Heavy- and light-chain replacements in an antibody Fv modelled against a bacterial repressor

The target is a probable [Fe-S]-dependent transcriptional repressor from bacteria.

Target sequence (residues cited without a prefix): MISLLQVRDAVALNGRADAKLLSHQLSASLSMVEAMLEQLTVMGKLEKLNATACLSGSCKQCPEVQQCDTVVYRIAGGY

Starting Fv (heavy chain H: and light chain L:, each numbered sequentially): VH: QVQLVQSGAEVKKPGSSVKVSCKASGYTSTSAFISWVRQAPGQGLEYLGIINLEQGRTNYNEKFKGRVTITADKSTSTAYMELSSLRSEDTAVYYCARTDHSLLSPIFTMEVWGQGTMVTVSS VL: DVVMTQSPLSLPVTLGQPASISCRSSQSLVNGKGSNALYWFQQRPGQSPRRLIYEASNRDSGVPDRFSGSGSGTDFTLKISRVEAEDVGVYYCMQGREMPRTFGQGTKLEIK

This is the structural model for those sequences.
């Protein structure tokens, strides 16, 4: 079972990360990673970037959608 | 008190590779990050990459992607940095730097530095 | 990459006088909690870098109180209230907001 610290550290190492990237890197279910990212955000450890911020251009592969809705996270505190 | 001890100076030919070690001694915590930074003769510090000692996960400066590999041996508290396809402009002192972290503390702050390893690339 | 620009690059100072080093970033370093991801390092001749200041204004343990950091956003300053002989060396700022981490060019402090 992955921990909140492991998820937080994975965001920090990437600089910016979405749940799909971290689900792959941590070998954890997407729903679990999404829940952990949301919990860390509620705790004030992460901040969400605006909805149009995409990693590696993944948003460009969304046919017929008006915009990418991938949530991207970054460390909220100083480091 | 934590100390970082790096491997000794190396002289290498262009096209070869070098692997520098960084061993933590004294009081140690498994919850730590090791960053690698180099300094060419003259001045200027340049970030190479970082590893999480607990998990083995890495991040590299894109400038060095494909040439730099950072690894760790958790059982000996040692991190390694390998730079391949060496060129004369890779001549530098290579430093490791460590950050201990807690569940909720910031990371990548480079609190403790190794003594540096001179790598000279000459033909 | 975030570009860090220091001034001056060379800083001759009379012993006992104050010194001031400027660091500017190409992007704001303010994080989501309102603090600034800006760090100062000292490198004495022949030595490894040593962290002096974290998050723009906080001195590390064992750093003399004659050192202080200030600034916010993109403009930061390291001050030494009274320069001592042991302060000779090169001073670097580093940003911790974006990957990769990037450093200023360094400011060489020398005693006149």
């Amino acid at each position: 079972m992955i921990s909140l610290l492991q998820v937080r550290d994975a965001v920090a190492l990437n600089g910016r990360a979405d749940a799909k990237l971290l689900s792959h890197q941590l070998s954890a279910s997407l729903s679990m990673v999404e829940a952990m990212l949301e919990q860390l955000t509620v705790m004030g450890k992460l901040e969400k970037l605006n909805a149009t911020a995409c990693l590696s251009g993944s948003c460009k592969q969304c046919p017929e959608v008006q915009q990418c809705d991938t949530v991207v996270y970054r460390i909220a505190g100083g480091y | 008190q934590v100390q970082l001890v790096q491997s000794g100076a190396e002289v290498k030919k262009p096209g070869s590779s070098v692997k520098v070690s960084c061993k933590a001694s004294g009081y140690t915590s498994t919850s730590a990050f090791i960053s690698w930074v180099r300094q060419a003769p003259g001045q200027g510090l340049e970030y190479l990459g970082i590893i999480n000692l607990e998990q083995g996960r890495t991040n590299y400066n894109e400038k060095f992607k494909g040439r730099v590999t950072i690894t760790a041996d958790k059982s000996t508290s040692t991190a390694y940095m390998e730079l391949s396809s060496l060129r004369s402009e890779d001549t530098a002192v290579y430093y490791c730097a460590r950050t201990d972290h807690s569940l909720l503390s910031p990371i990548f702050t480079m609190e403790v530095w190794g003594q540096g390893t001179m790598v000279t690339v000459s033909s | 990459d975030v570009v860090m620009t220091q001034s001056p690059l060379s800083l001759p100072v009379t012993l006992g006088q104050p010194a001031s080093i400027s660091c500017r970033s190409s992007q704001s370093l303010v994080n989501g909690k309102g603090s600034n991801a800006l760090y100062w390092f000292q490198q004495r001749p022949g030595q490894s870098p040593r962290r002096l200041i974290y998050e723009a204004s906080n001195r590390d343990s064992g750093v003399p109180d004659r050192f202080s950091g200030s600034g916010s956003g993109t403009d930061f300053t390291l001050k030494i209230s009274r320069v001592e002989a042991e302060d000779v060396g090169v001073y670097y700022c580093m940003q911790g907001r974006e990957m990769p981490r990037t450093f200023g060019q360094g400011t060489k402090l020398e005693i006149k």

All structures are predicted, and every binding outcome is computed from their interfaces rather than measured.

The first variant combines H:F33T and H:L103Y. In the starting design, the initial reference, H:Phe33 rests on Asp9 and Leu13, while H:Leu103 touches Leu5 and hydrogen bonds through its backbone to Arg8. The predicted effect is strongly negative. No reliable pose emerges, so it is only an inference that threonine covers too little of the target helix or that tyrosine crowds it.

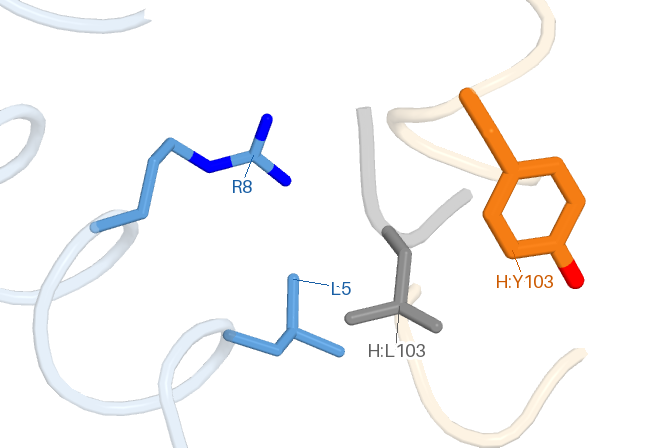
H:L103Y near Leu5 and Arg8, with the variant laid onto the earlier pose, the old side chain in gray, the new in orange and target residues in blue. The close-ups each come from a single predicted structure, whose polar contacts are dashed; only those that persist from model to model count as bonds in the text.

L:R101Y replaces a CDR-L3 arginine that lies against Tyr79. The variant scores level with the reference and is not kept. Tyrosine meets the same ring, suggesting that this contact does not depend on a positive charge.

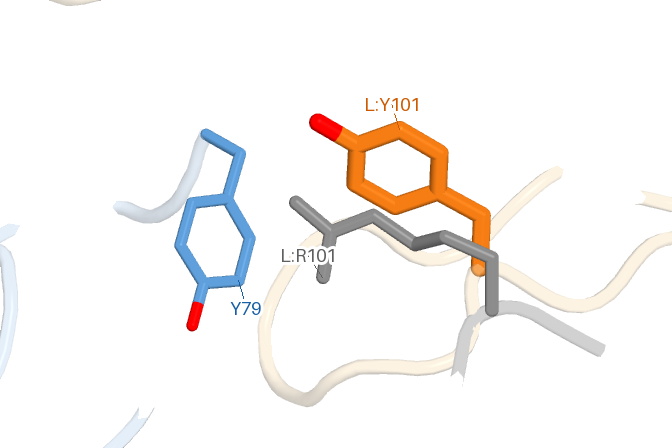
L:R101Y beside target Tyr79.

In CDR-H2, H:R57Y is paired with H:N59D. H:Arg57 contacts Gln25 and Leu26 and hydrogen bonds to the Gln25 backbone, while H:Asn59 touches Leu13 and bonds to its backbone. The pair scores below the reference, and its placement is uncertain. Aspartate cannot donate a hydrogen bond as asparagine does, which may contribute, although the tyrosine could equally be responsible.

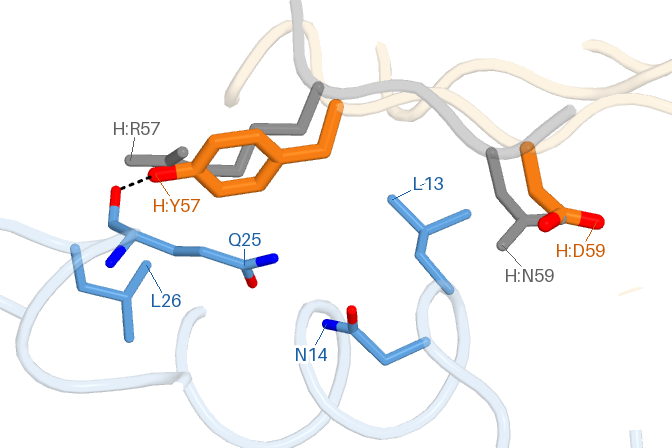
H:R57Y and H:N59D with target Leu13, Asn14, Gln25 and Leu26.

H:Q55R, H:N59F and H:I107Y together alter residues that contact Gln6, Leu13 and Ala12, respectively. This variant scores far below the reference and yields no dependable pose. All three side chains grow, so crowding along the helix is plausible, but no single replacement can be blamed.

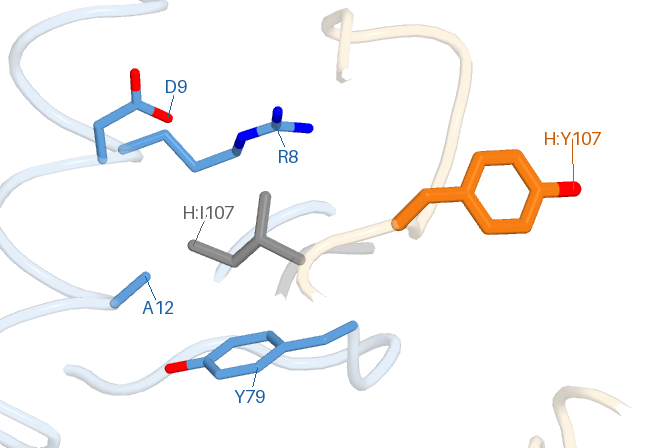
H:I107Y among target Arg8, Asp9, Ala12 and Tyr79.

L:G96V adds a side chain where a CDR-L3 glycine only grazes Tyr79. The predicted effect is positive, and the variant becomes the reference. Both L:Val96 and L:Ala37 now pack against Tyr79, and new hydrogen bonds join H:Ile107 to the Gly78 backbone and L:Asn31 to the Ala76 backbone. The small hydrophobic group probably helps seat the target's C-terminal loop in this background.

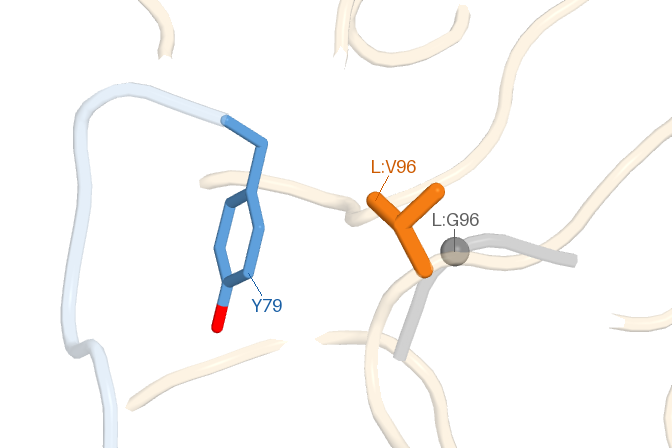
L:G96V next to target Tyr79.

H:H101Y and L:K33S change a CDR-H3 histidine hydrogen bonded to Asp9 and a CDR-L1 lysine resting on Gly44. Their predicted effect is strongly negative. H:Tyr101 still bonds to Asp9 and also reaches Leu5, but L:Ser33 merely brushes Gly77 and Gly78. The bonds to Ala76 and Gly78 disappear, as does the contact of H:Leu103 with Leu4. The larger ring may displace the target, or the shorter serine may leave its loop unsupported.

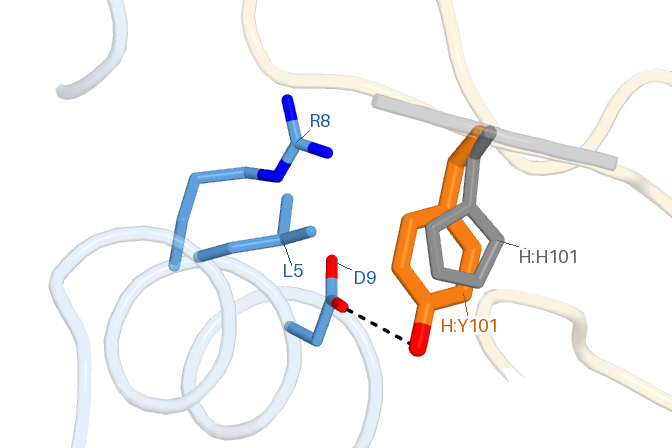
H:H101Y with target Leu5, Arg8 and Asp9.

The next variant carries H:F33N and L:N31M. H:Phe33 covers Asp9 and Leu13, while L:Asn31 touches Ala76 and Tyr79 and bonds to the Ala76 backbone. It scores below the reference. H:Asn33 makes no persistent contact, and L:Met31 lies against Ala76 and Gly77 without the hydrogen bond. Losing the aromatic surface, the polar anchor or both apparently outweighs new bonds to Asp9 and Arg8 elsewhere.

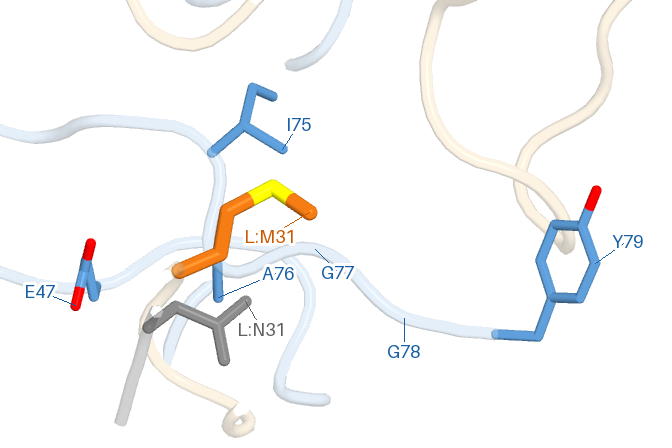
L:N31M with target Glu47 and the stretch from Ile75 to Tyr79.

H:H101Y is then combined with L:E55Y. The histidine bonds to Asp9, and the CDR-L2 glutamate touches Tyr79 and bonds to its backbone. The result scores far below the reference, with no trustworthy pose. Both variants containing H:Tyr101 fare badly, which suggests limited room there, though neither tests it alone.

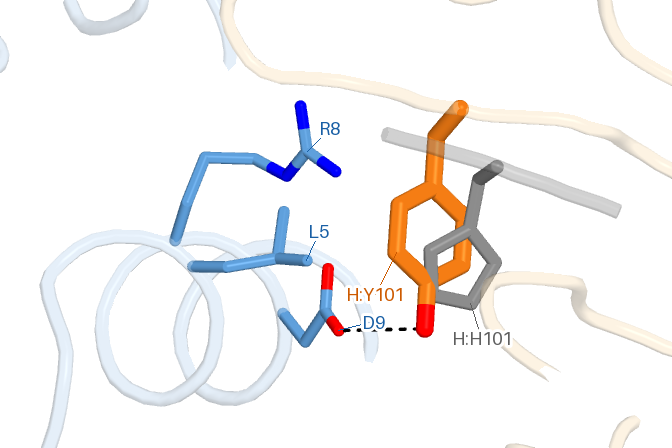
H:H101Y in this variant, alongside target Leu5, Arg8 and Asp9.

H:R57L and H:T99S replace an arginine that now touches only Gln25 and a threonine with no lasting target contact. The predicted effect is positive, and both are carried forward. H:Leu57 retains Gln25 and adds Ala10 and Leu13, while H:Ile107 settles against Ala12. Leucine plausibly suits this nonpolar helix surface better than a charged side chain. H:Ser99 also lacks a steady contact, but an indirect contribution cannot be excluded.

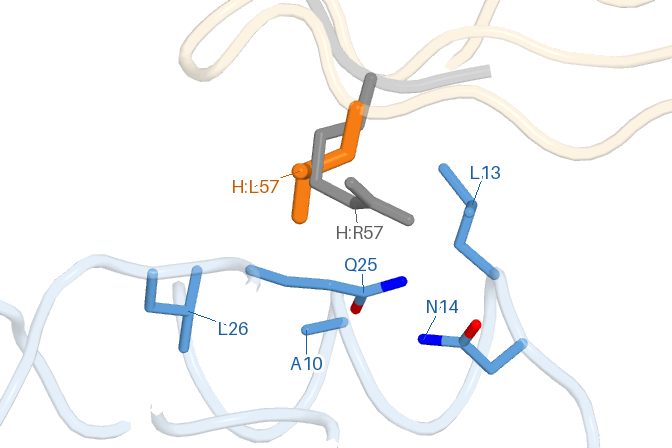
H:R57L among target Ala10, Leu13, Asn14, Gln25 and Leu26.

H:N52Y and H:H101S are introduced with the reversion L:V96G. Beforehand, H:Asn52 only skims Asp9 and Leu13, H:His101 leans on Asp9, and L:Val96 meets Tyr79. The variant scores above the reference and takes its place. H:Tyr52 packs against Gln6 and Asp9, and both it and H:Ser101 hydrogen bond to Asp9. L:Gly96 gives up Tyr79, while L:Ser35 gains a bond to the Gly78 backbone. Hydroxyl donors suit a carboxylate and may compensate for the lost valine contact, although the separate effects are unknown.

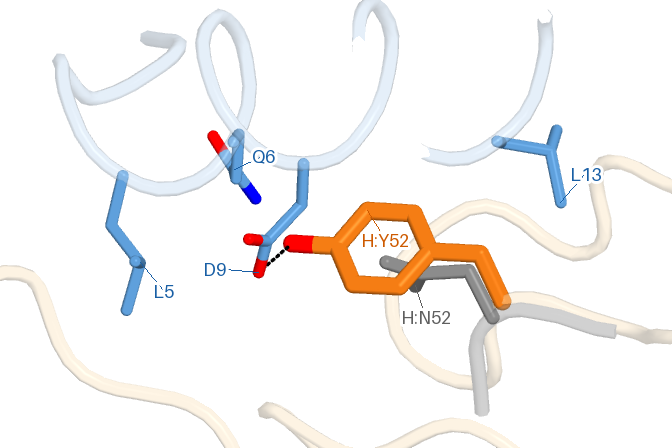
H:N52Y facing target Leu5, Gln6, Asp9 and Leu13.

L:K33N shortens the lysine that lies across Gly44 and Ala76. The predicted effect is neutral, so lysine stays. L:Asn33 touches Ala76 and Gly77 and forms a main-chain hydrogen bond with Ala76. Elsewhere a bond to Gly78 appears and one to Ile75 is lost, in what seems an even exchange.

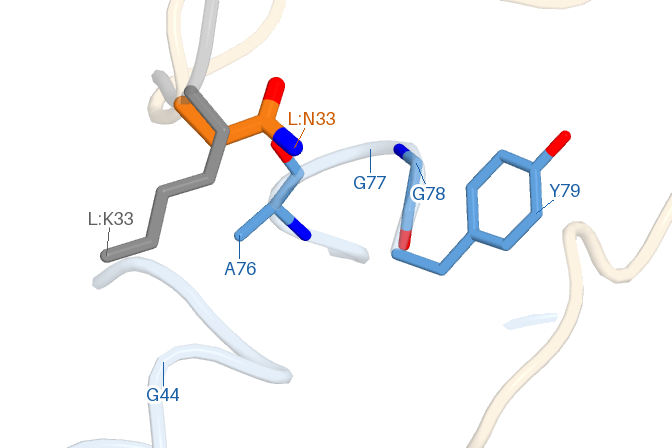
L:K33N near target Gly44 and Ala76 through Tyr79.

H:Q55N and H:F108R alter a glutamine resting on Leu26 and a phenylalanine that has no stable contact in the current reference. Together they score above it, and both are retained. H:Asn55 scarcely reaches Leu26, and H:Arg108 has no consistent partner. H:Ile50 regains contact with Leu13, while H:Tyr52 and H:Glu54 lose interactions with Gln6. These contacts do not clearly explain the gain.

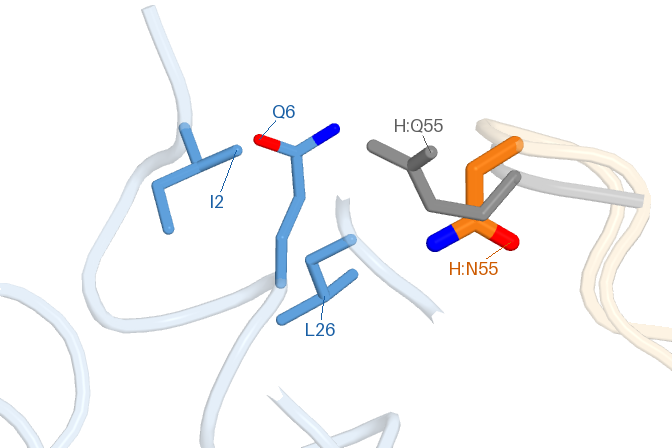
H:Q55N with target Ile2, Gln6 and Leu26.

L:E55S and L:E98I remove two acidic side chains: L:Glu55 lightly contacts Gly78 and Tyr79, and L:Glu98 forms salt bridges with Arg16 and Arg74. The variant scores about the same as the reference and is not adopted. L:Ile98 loses the bridges, but L:Ser55 bonds to the Tyr79 backbone, and L:Asn31 and L:Ala37 close against that residue. Either these gains offset the loss or the bridges contribute little.

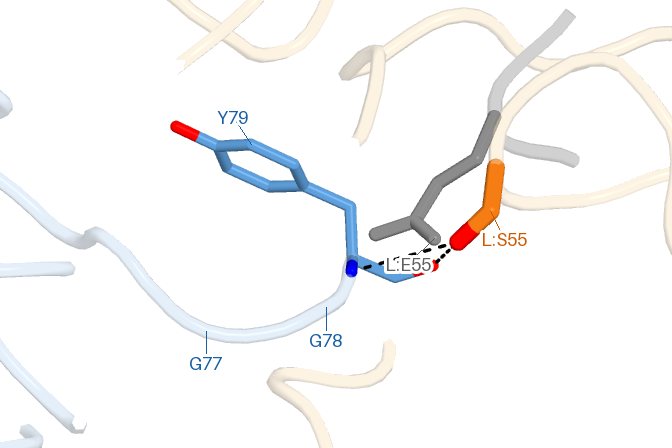
L:E55S beside target Gly77, Gly78 and Tyr79.

H:I50F is tested with L:K33Q. H:Ile50 touches Leu13, while L:Lys33 contacts Gly44 and Ala76 and bonds to the Gly44 backbone. Here the predicted effect is negative. H:Phe50 keeps Leu13, whereas L:Gln33 keeps only Ala76. Contacts around Tyr79 rearrange, H:Ser105 loses its bond to Arg8, and H:Ile107 leaves Ala12. A disturbed CDR-H3 may account for the decline, but it cannot be assigned to either replacement.

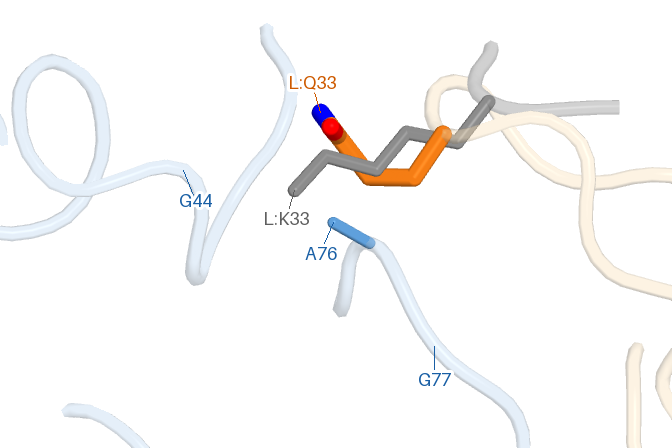
L:K33Q near target Gly44, Ala76 and Gly77.

H:F33V and L:E55R replace the ring over Asp9 and Leu13 and the glutamate at the edge of Gly78 and Tyr79. The pair scores below the reference. L:Arg55 packs against both terminal residues, but H:Val33 has no steady contact, H:Ile50 leaves Leu13, and H:Tyr52 loses its bond to Asp9 while picking up Ala12 and Leu13. The phenylalanine may therefore both cover the helix and position its neighbours.

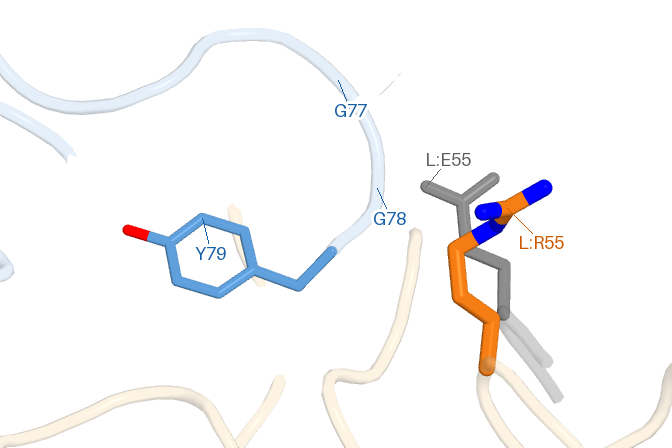
L:E55R alongside target Gly77, Gly78 and Tyr79.

The best design carries H:N52Y, H:Q55N, H:R57L, H:T99S, H:H101S and H:F108R, with the starting light chain. It scores far above the start, and its interface is predicted with confidence.

Final sequence: VH: QVQLVQSGAEVKKPGSSVKVSCKASGYTSTSAFISWVRQAPGQGLEYLGIIYLENGLTNYNEKFKGRVTITADKSTSTAYMELSSLRSEDTAVYYCARSDSSLLSPIRTMEVWGQGTMVTVSS VL: DVVMTQSPLSLPVTLGQPASISCRSSQSLVNGKGSNALYWFQQRPGQSPRRLIYEASNRDSGVPDRFSGSGSGTDFTLKISRVEAEDVGVYYCMQGREMPRTFGQGTKLEIK

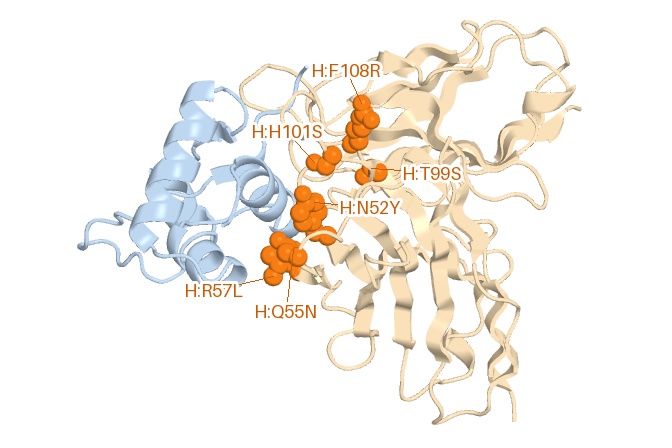
The final complex, with the target in pale blue, the binder in pale orange and side chains that differ from the start as orange spheres.

The predictions favor a heavy chain that matches both the polar and nonpolar parts of the helix around Arg8, Asp9 and Leu13. Hydroxyls at H:Tyr52 and H:Ser101 engage Asp9, and the CDR-H3 backbone bonds to Arg8. Aromatic H:Phe33 and aliphatic H:Ile50 and H:Leu57 surround Leu13, while H:Leu103 and H:Ile107 cover Leu4, Leu5 and Ala12. In the light chain, polar L:Asn31, L:Lys33 and L:Ser35 bond to the backbone at Ala76, Gly44 and Gly78. L:Arg97 pairs with Glu47 and L:Glu98 with Arg16 and Arg74, although the latter bridges appear replaceable alongside L:E55S.

The predictions disfavor variants with a smaller residue at H:33, aromatic bulk at H:50, H:57, H:101, H:103 or H:107, or loss of the asparagine at H:59 or L:31. Each caution rests on combined replacements, and the most consistent are to keep H:Phe33 and to avoid tyrosine at H:101.